Researcher: The target is acyl-CoA-binding protein from Deinococcus: MTPFEQAQLDVKTLTRKPGVPELLQLYALYKQGSLGDVQGDRPRGFDLAGGAKFDAWAALSGTPPEQAQEEYVALVMKLRAAELSVMD

The starting minibinder is: NSGLSKEEVYEIVKTLAEEARRNGDYEELVNGLAGLLVQGLISYDEIYDILRDLGFSEEEVKQVINLIFEFFISQ

This is the structural model for those sequences.
Amino acid sequence: MTPFEQAQLDVKTLTRKPGVPELLQLYALYKQGSLGDVQGDRPRGFDLAGGAKFDAWAALSGTPPEQAQEEYVALVMKLRAAELSVMD
Amino acid sequence: NSGLSKEEVYEIVKTLAEEARRNGDYEELVNGLAGLLVQGLISYDEIYDILRDLGFSEEEVKQVINLIFEFFISQ
């Protein structure tokens, strides 16, 4: 199992859900690391969450997939470490 | 964002939650809550409080919040 695949499992173990900026960054790094640059059309304006997800992925355009995978792993590790730090 | 009052947000969530209970399909509720979250119109604490007020159990609220999380990280 690659570190990228392991991080996808590990993110589901978070007991405290991240805020919106971290959610969007997790999504964007996952997509960039999996598929590369943004694909398809931006969702219609009424699909606000879909639009935000698309825009976050689009902002990573040009990032090599391997680098995005490394950044995804680092972000998941950071979020898990933060849970341990704020337990008290 | 001053476009919606707390009462208007409550009514939106109520409508979505009642439909989800009626048809057993939580997709529209999850998408609507995700939209309110990205706009800064609702917080996780407010989602919890509103759904509890509408009669959702603690476990049902946790499940809805987990579905929102999965909406972002898995799709």

Modeller: Every structure here, and every gain, loss or tie, comes from computation rather than measurement.

Researcher: What does Leu37Phe + Gln75Leu do to the binder?

Modeller: Predicted affinity falls. In helix 2, Phe37 rests against the target's Val20 and Leu23, where leucine only grazed Val20. At the tail, Leu75 trades faint contacts with the target's Tyr27, Lys31 and Lys53 for one with Tyr30. The added packing doesn't explain the loss, and the starting design remains the parent.

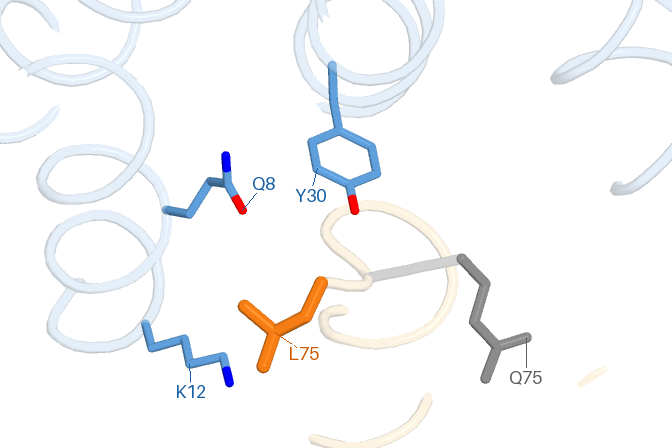
Gln75Leu near target Gln8, Lys12 and Tyr30, with the old binder overlaid on the new pose: old side chain gray, new orange, target residues blue. Throughout, dashed lines are the polar contacts of just the one model drawn; some don't hold up in repeat predictions, and the text doesn't count them.

Researcher: And Ala34Val + Ile65Leu, in helices 2 and 4?

Modeller: That mutant comes out behind in the prediction. Val34 sits more firmly against the target's Ala49, but Leu65 loses isoleucine's light touch on target Lys17. The binder's Tyr44 also stops packing against that lysine. Either replacement could be responsible.

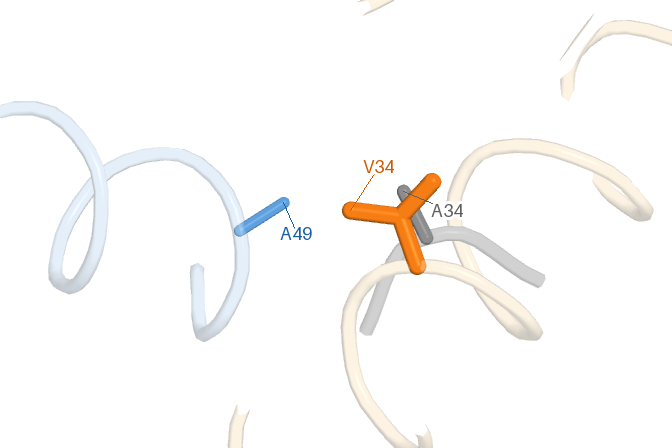
Ala34Val beside target Ala49.

Researcher: What about Tyr44Phe + Ser74Phe?

Modeller: Predicted binding is improved, and this becomes the parent. In helix 3, Phe44 gives up tyrosine's hydrogen bond to the backbone of target Pro18, keeps Lys17 and adds Leu23. In helix 4, serine only brushed the target's Lys12, whereas Phe74 lies against Gln8, Val11, Lys12 and Tyr30. Burying more nonpolar surface plausibly helps, though the credit belongs to the pair.

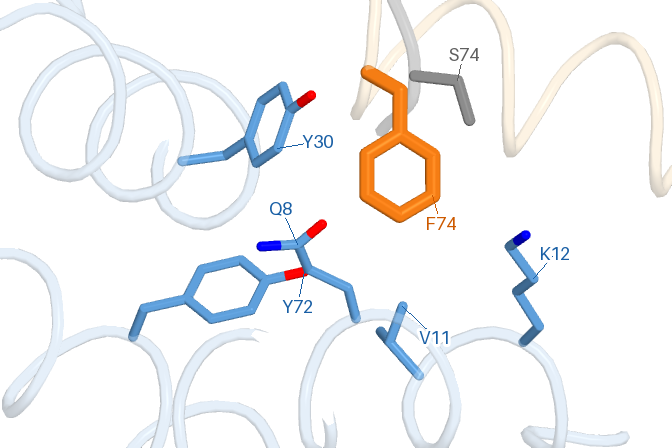
Ser74Phe among target Gln8, Val11, Lys12 and Tyr30.

Researcher: How does Asn66Gly + Phe74His compare with that parent?

Modeller: It is much less likely to bind, by the model. Gly66, in helix 4, cannot make asparagine's hydrogen bond to target Lys17, and glycine tends to destabilize helices. The smaller, more polar His74 keeps none of phenylalanine's contacts steadily. Both losses may matter.

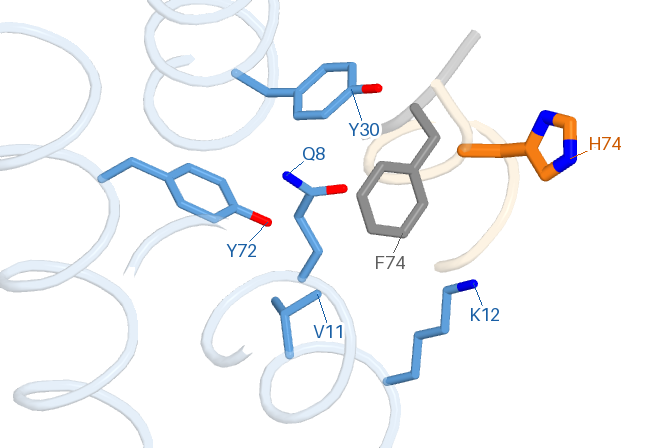
Phe74His with target Gln8, Val11, Lys12 and Tyr30.

Researcher: What happens with Ala34Leu + Gly35Pro, neighbors in helix 2?

Modeller: Predicted binding is essentially unchanged, so the parent stays. Leu34 only skims the target's Ala49, as alanine did, and Pro35 loses glycine's faint contact with it. Proline often disrupts a helix, but this pair at the interface's edge shows no clear cost.

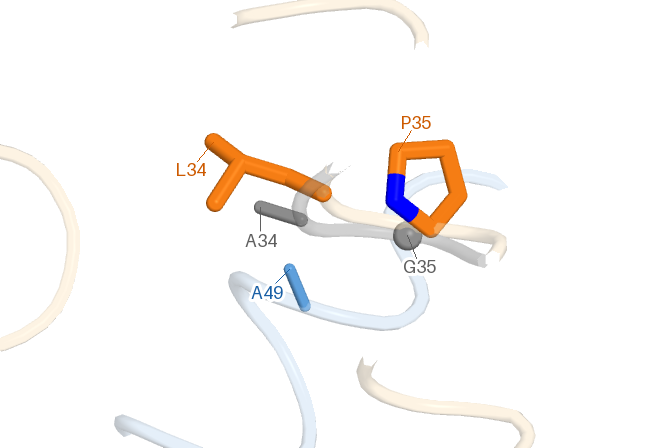
Ala34Leu + Gly35Pro near target Ala49.

Researcher: And Phe72Trp + Gln75Arg, near the binder's C-terminus?

Modeller: Predicted affinity falls sharply. Trp72 keeps phenylalanine's contacts with the target's Leu23, Leu24 and Lys53, including the backbone hydrogen bond, and also reaches Val20. Arg75 grazes target Tyr27 and Lys53 as glutamine did. These contacts don't account for the drop. The larger ring might fit awkwardly, or arginine might be repelled by the lysine.

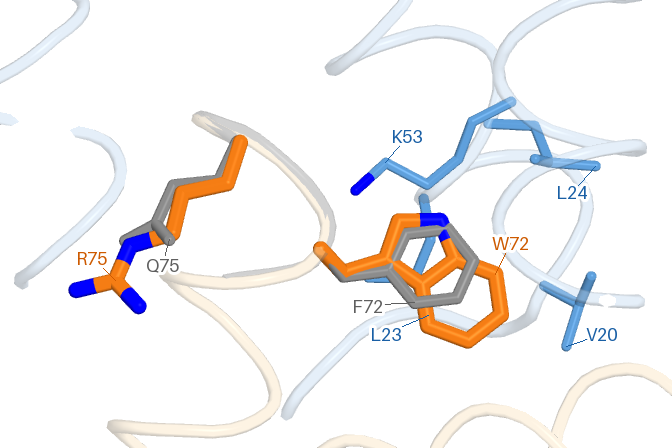
Phe72Trp + Gln75Arg with target Val20, Leu23, Leu24 and Lys53.

Researcher: What does Glu70Gln do on its own in helix 4?

Modeller: It is computed to be unfavorable. Glutamate lies against the target's Lys12, while glutamine hardly reaches it. The two are similar in shape, so the negative charge probably helps beside that lysine, even without a salt bridge.

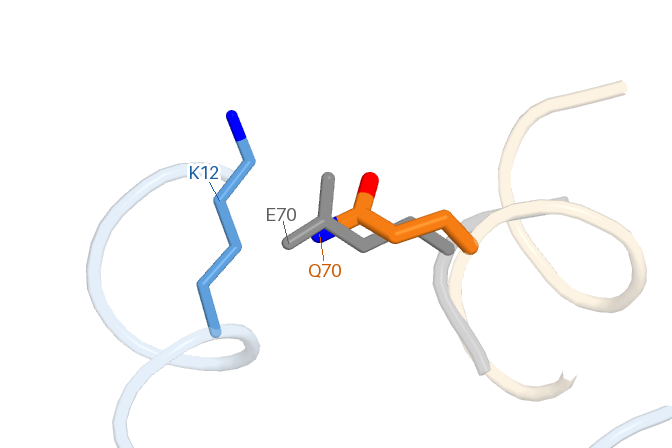
Glu70Gln beside target Lys12.

Researcher: How about Ile65Tyr + Phe74Val, in the same helix?

Modeller: The mutant comes out far behind in the prediction. Tyr65 loses the packing that the parent's isoleucine has against target Lys17, and Val74 has no lasting contact with the patch around target Val11 and Tyr30. Valine is nonpolar but probably too short to replace the ring, although position 65 may share the blame.

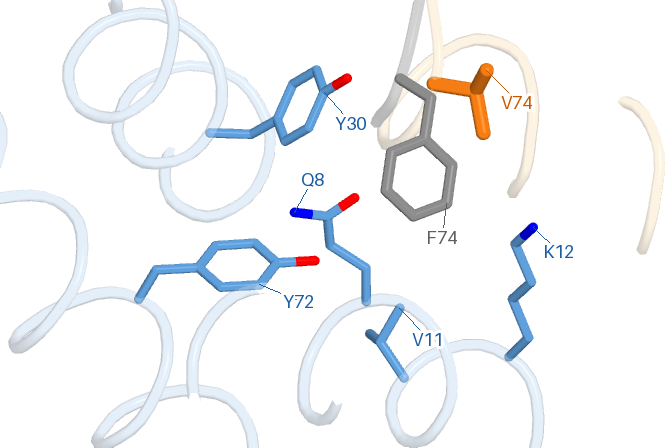
Phe74Val with target Gln8, Val11, Lys12 and Tyr30.

Researcher: And Phe72Arg alone?

Modeller: Predicted binding is greatly reduced. The model cannot place this binder reliably, so there are no new contacts to interpret. Phenylalanine covered the target's Leu23 and Leu24 beside Lys53, and a positive charge would presumably suit neither the leucines nor the lysine.

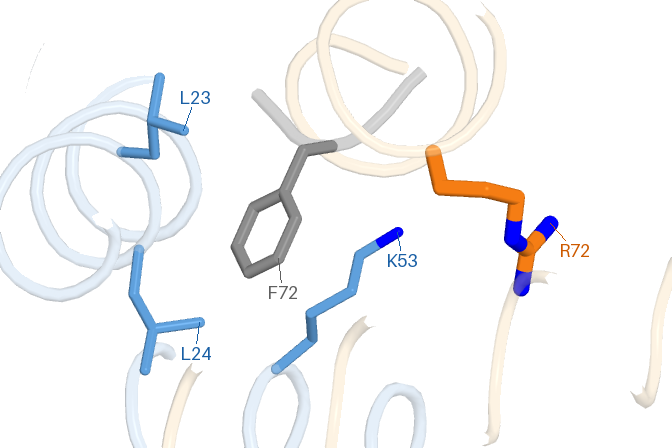
Phe72Arg with target Leu23, Leu24 and Lys53.

Researcher: Back in helix 2, what does Ala34Ile do?

Modeller: Predicted affinity drops steeply. Ile34 presses against target Ala49 more than alanine did, but the binder's Glu70 and Phe72 lose their holds on target Lys12 and Lys53, respectively. Isoleucine and valine both branch close to the backbone, and both appear in mutants that fall behind, unlike leucine. That shape may sit badly in this helix.

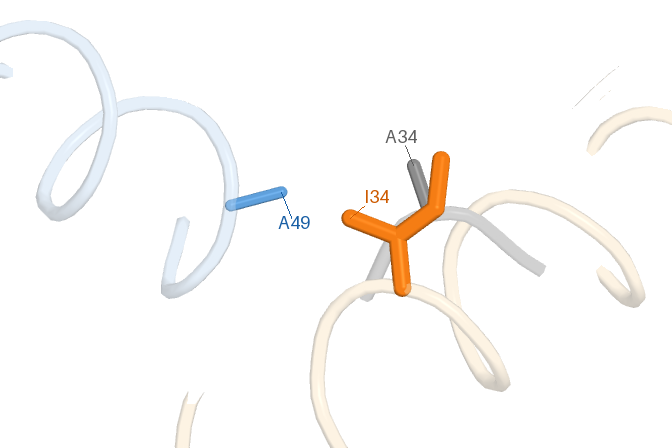
Ala34Ile beside target Ala49.

Researcher: What about Phe44Leu in helix 3?

Modeller: By the model, it is far less likely to bind. Phenylalanine lay against the target's Lys17 and Leu23, while leucine merely brushes Lys17 and Pro18. The binder's Phe69 also loses target Pro18. The ring's reach seems necessary to fill the space beside this target loop.

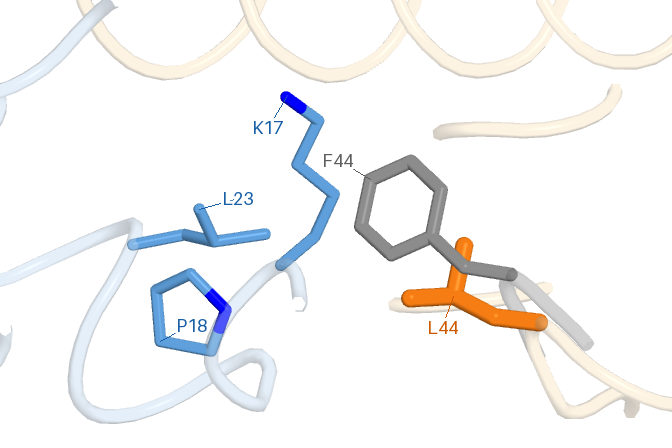
Phe44Leu with target Lys17, Pro18 and Leu23.

Researcher: And Asn66Asp + Phe69Tyr in helix 4?

Modeller: The pair is computed to be strongly unfavorable. Asp66 turns the hydrogen bond with target Lys17 into a salt bridge. Tyr69 keeps the target's Lys17, Pro18 and Leu23, but swaps packing against Val11 and Leu26 for a hydrogen bond to Val11's backbone. The new polar bonds may not repay the lost nonpolar packing, though neither replacement is isolated.

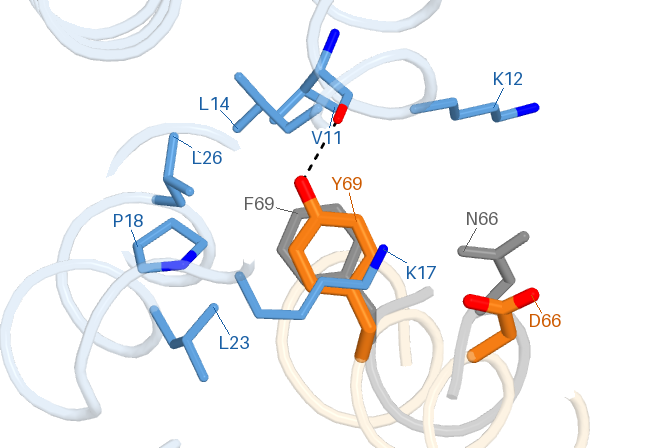
Asn66Asp + Phe69Tyr with target Val11, Lys17, Pro18, Leu23 and Leu26.

Researcher: How does Phe72Leu fare?

Modeller: It ties with the parent in the prediction and isn't carried forward. Leucine makes only glancing contacts with the target's Leu23, Tyr27, Ala49 and Lys53, in place of the ring's closer packing. Given the arginine result, moderate size and nonpolar character may matter more here than aromaticity.

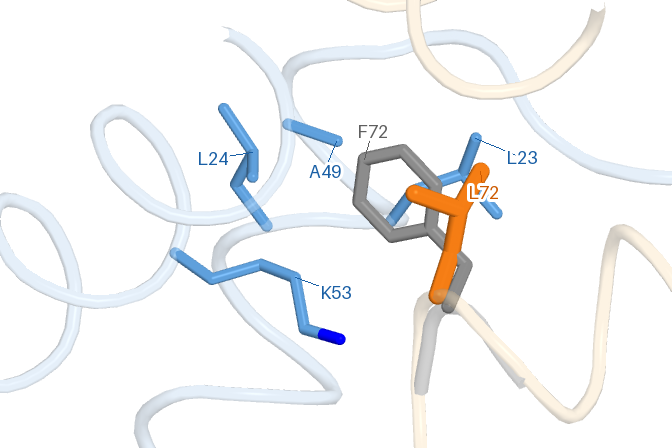
Phe72Leu with target Leu23, Leu24, Ala49 and Lys53.

Researcher: And the same replacement at 69, Phe69Leu?

Modeller: Predicted binding is sharply reduced. Phenylalanine spans the target's Val11, Lys17, Pro18, Leu23 and Leu26, but leucine holds only Lys17 and Leu23. The binder's Asn66 also loses its hydrogen bond to that lysine. Leucine probably leaves this pocket underfilled.

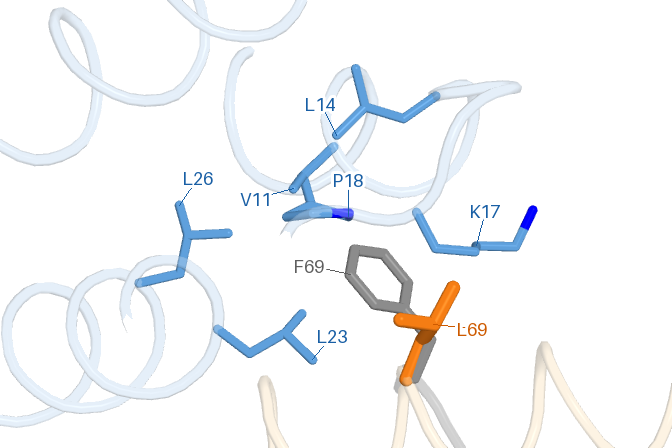
Phe69Leu among target Val11, Lys17, Pro18, Leu23 and Leu26.

Researcher: What about Ile65Lys + Phe69Trp?

Modeller: That mutant lands well behind the parent in the prediction. Lys65 loses isoleucine's contact with target Lys17, perhaps because like charges repel. Trp69 gains the target's Leu14 but lets go of Val11 and Leu26, suggesting that the bigger ring sits differently.

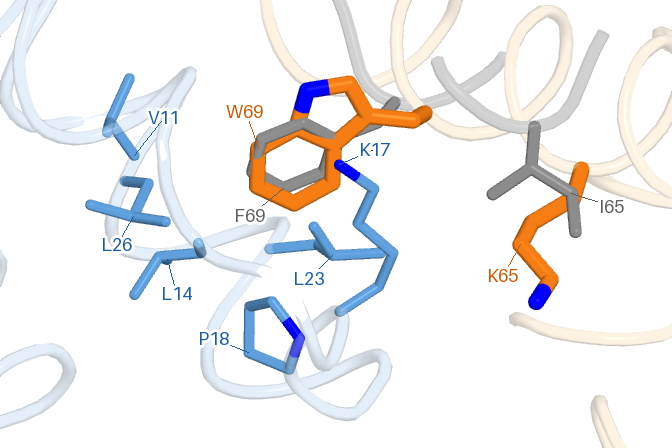
Ile65Lys + Phe69Trp with target Val11, Leu14, Lys17, Pro18 and Leu23.

Researcher: And Phe69Trp by itself?

Modeller: Predicted affinity again falls a long way, so tryptophan alone suffices for a large loss. It keeps the target's Val11 this time and adds Leu14, but still misses Leu26. The pocket seems to reward a matching shape more than bulk.

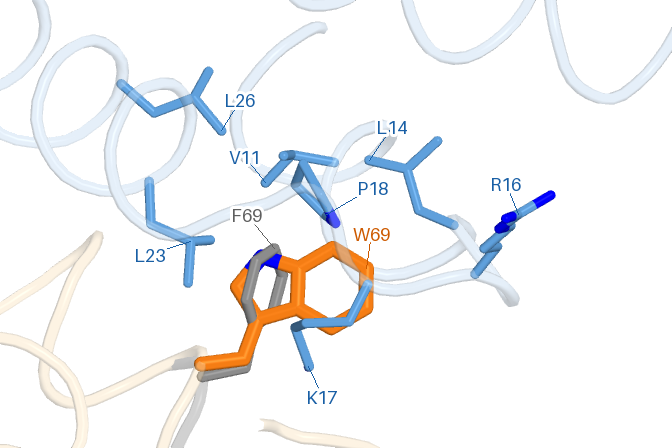
Phe69Trp among target Val11, Leu14, Lys17, Pro18, Leu23 and Leu26.

Researcher: What does Phe69Glu do there?

Modeller: It is computed to be highly unfavorable. Glutamate forms a salt bridge with target Lys17 but abandons Val11, Pro18, Leu23 and Leu26. A charge pair apparently cannot substitute for filling this mostly nonpolar pocket.

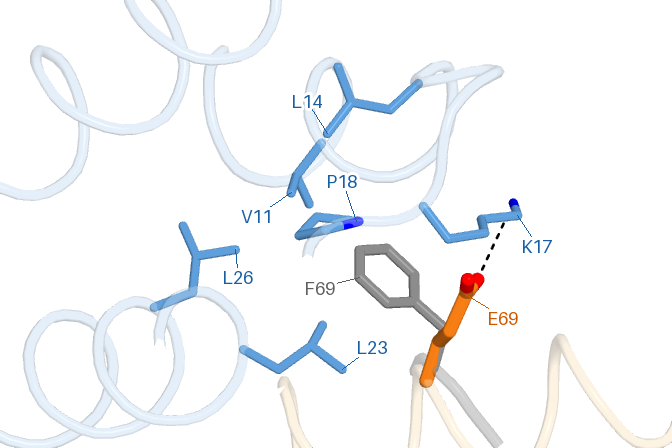
Phe69Glu with target Val11, Lys17, Pro18, Leu23 and Leu26.

Researcher: How about Leu37Met in helix 2?

Modeller: It comes out ahead in the prediction and becomes the parent. Methionine settles against the target's Val20, which leucine only grazed. The binder's Val38 and Phe71 gain target Ala52 and Ala49, respectively, while its Glu70 loses Lys12. Those shifts also occur in poorer mutants, so methionine's own fit is the likelier cause. Its flexible chain may adapt better than the rigid phenylalanine tried earlier, though that came with another replacement.

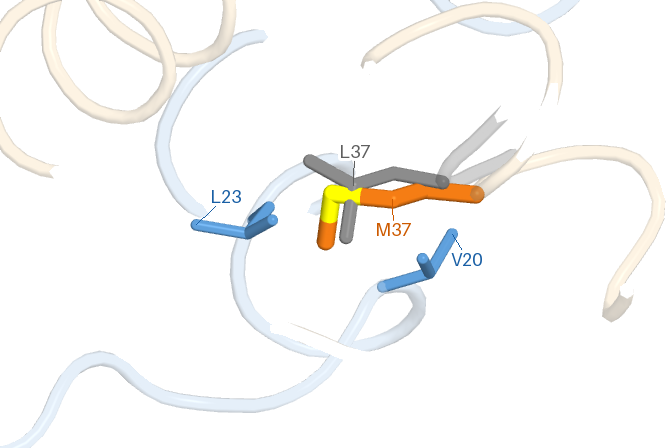
Leu37Met beside target Val20 and Leu23.

Researcher: And Phe71Tyr in helix 4?

Modeller: Predicted affinity stays about level, and the parent is kept. Tyr71 loses the packing against target Ala49 but retains the backbone hydrogen bond to Lys53, which doesn't require a particular side chain. This position appears to tolerate a hydroxyl.

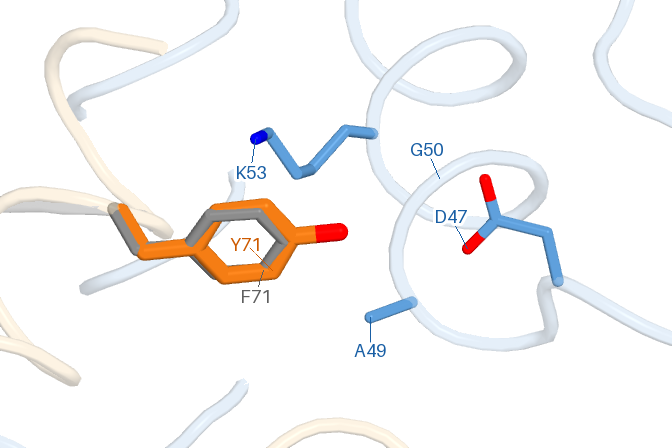
Phe71Tyr near target Asp47, Ala49, Gly50 and Lys53.

Researcher: Which design is best overall?

Modeller: The one carrying Leu37Met + Tyr44Phe + Ser74Phe. It comes out far ahead of the start in the prediction, with a confidently modelled interface: NSGLSKEEVYEIVKTLAEEARRNGDYEELVNGLAGLMVQGLISFDEIYDILRDLGFSEEEVKQVINLIFEFFIFQ

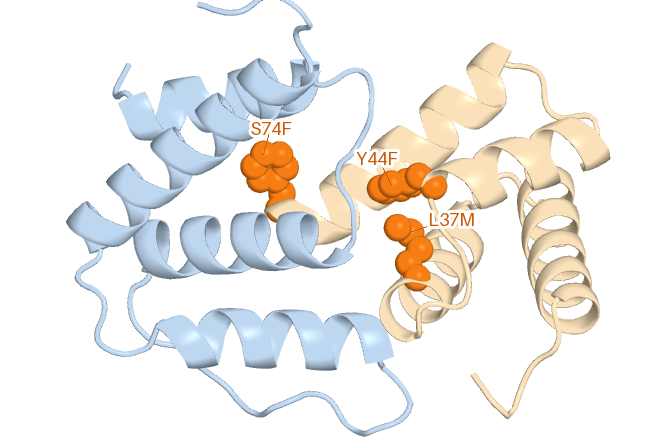
The final complex, with the target pale blue, the binder pale orange and side chains that differ from the start as orange spheres.

Researcher: What does this target want from a binder?

Modeller: The predictions favor well-fitted nonpolar side chains, especially phenylalanines. The binder's Phe69 fills the pocket around target Val11, Pro18 and Leu23, and every alternative tried fares much worse. Binder Phe44 covers target Lys17 and Leu23, while Phe74 covers Gln8, Val11, Lys12 and Tyr30, though its contribution is never isolated. Binder position 72, by target Leu23 and Leu24, accepts phenylalanine or leucine, and 71 accepts phenylalanine or tyrosine. Flexible Met37 suits target Val20.

Supporting contacts come from binder Val38 and Gln39 near target Leu48, binder Ile73 against target Val11, Leu23 and Leu26, and a salt bridge from binder Asp45 to target Arg16. Glutamate is favored over glutamine at binder position 70.

The predictions argue against charge at binder positions 69 and 72, shrinking the rings at 44, 69 and probably 74, enlarging 69, and branching close to the backbone at 34. Here, an extra contact or salt bridge is no guarantee of better predicted binding.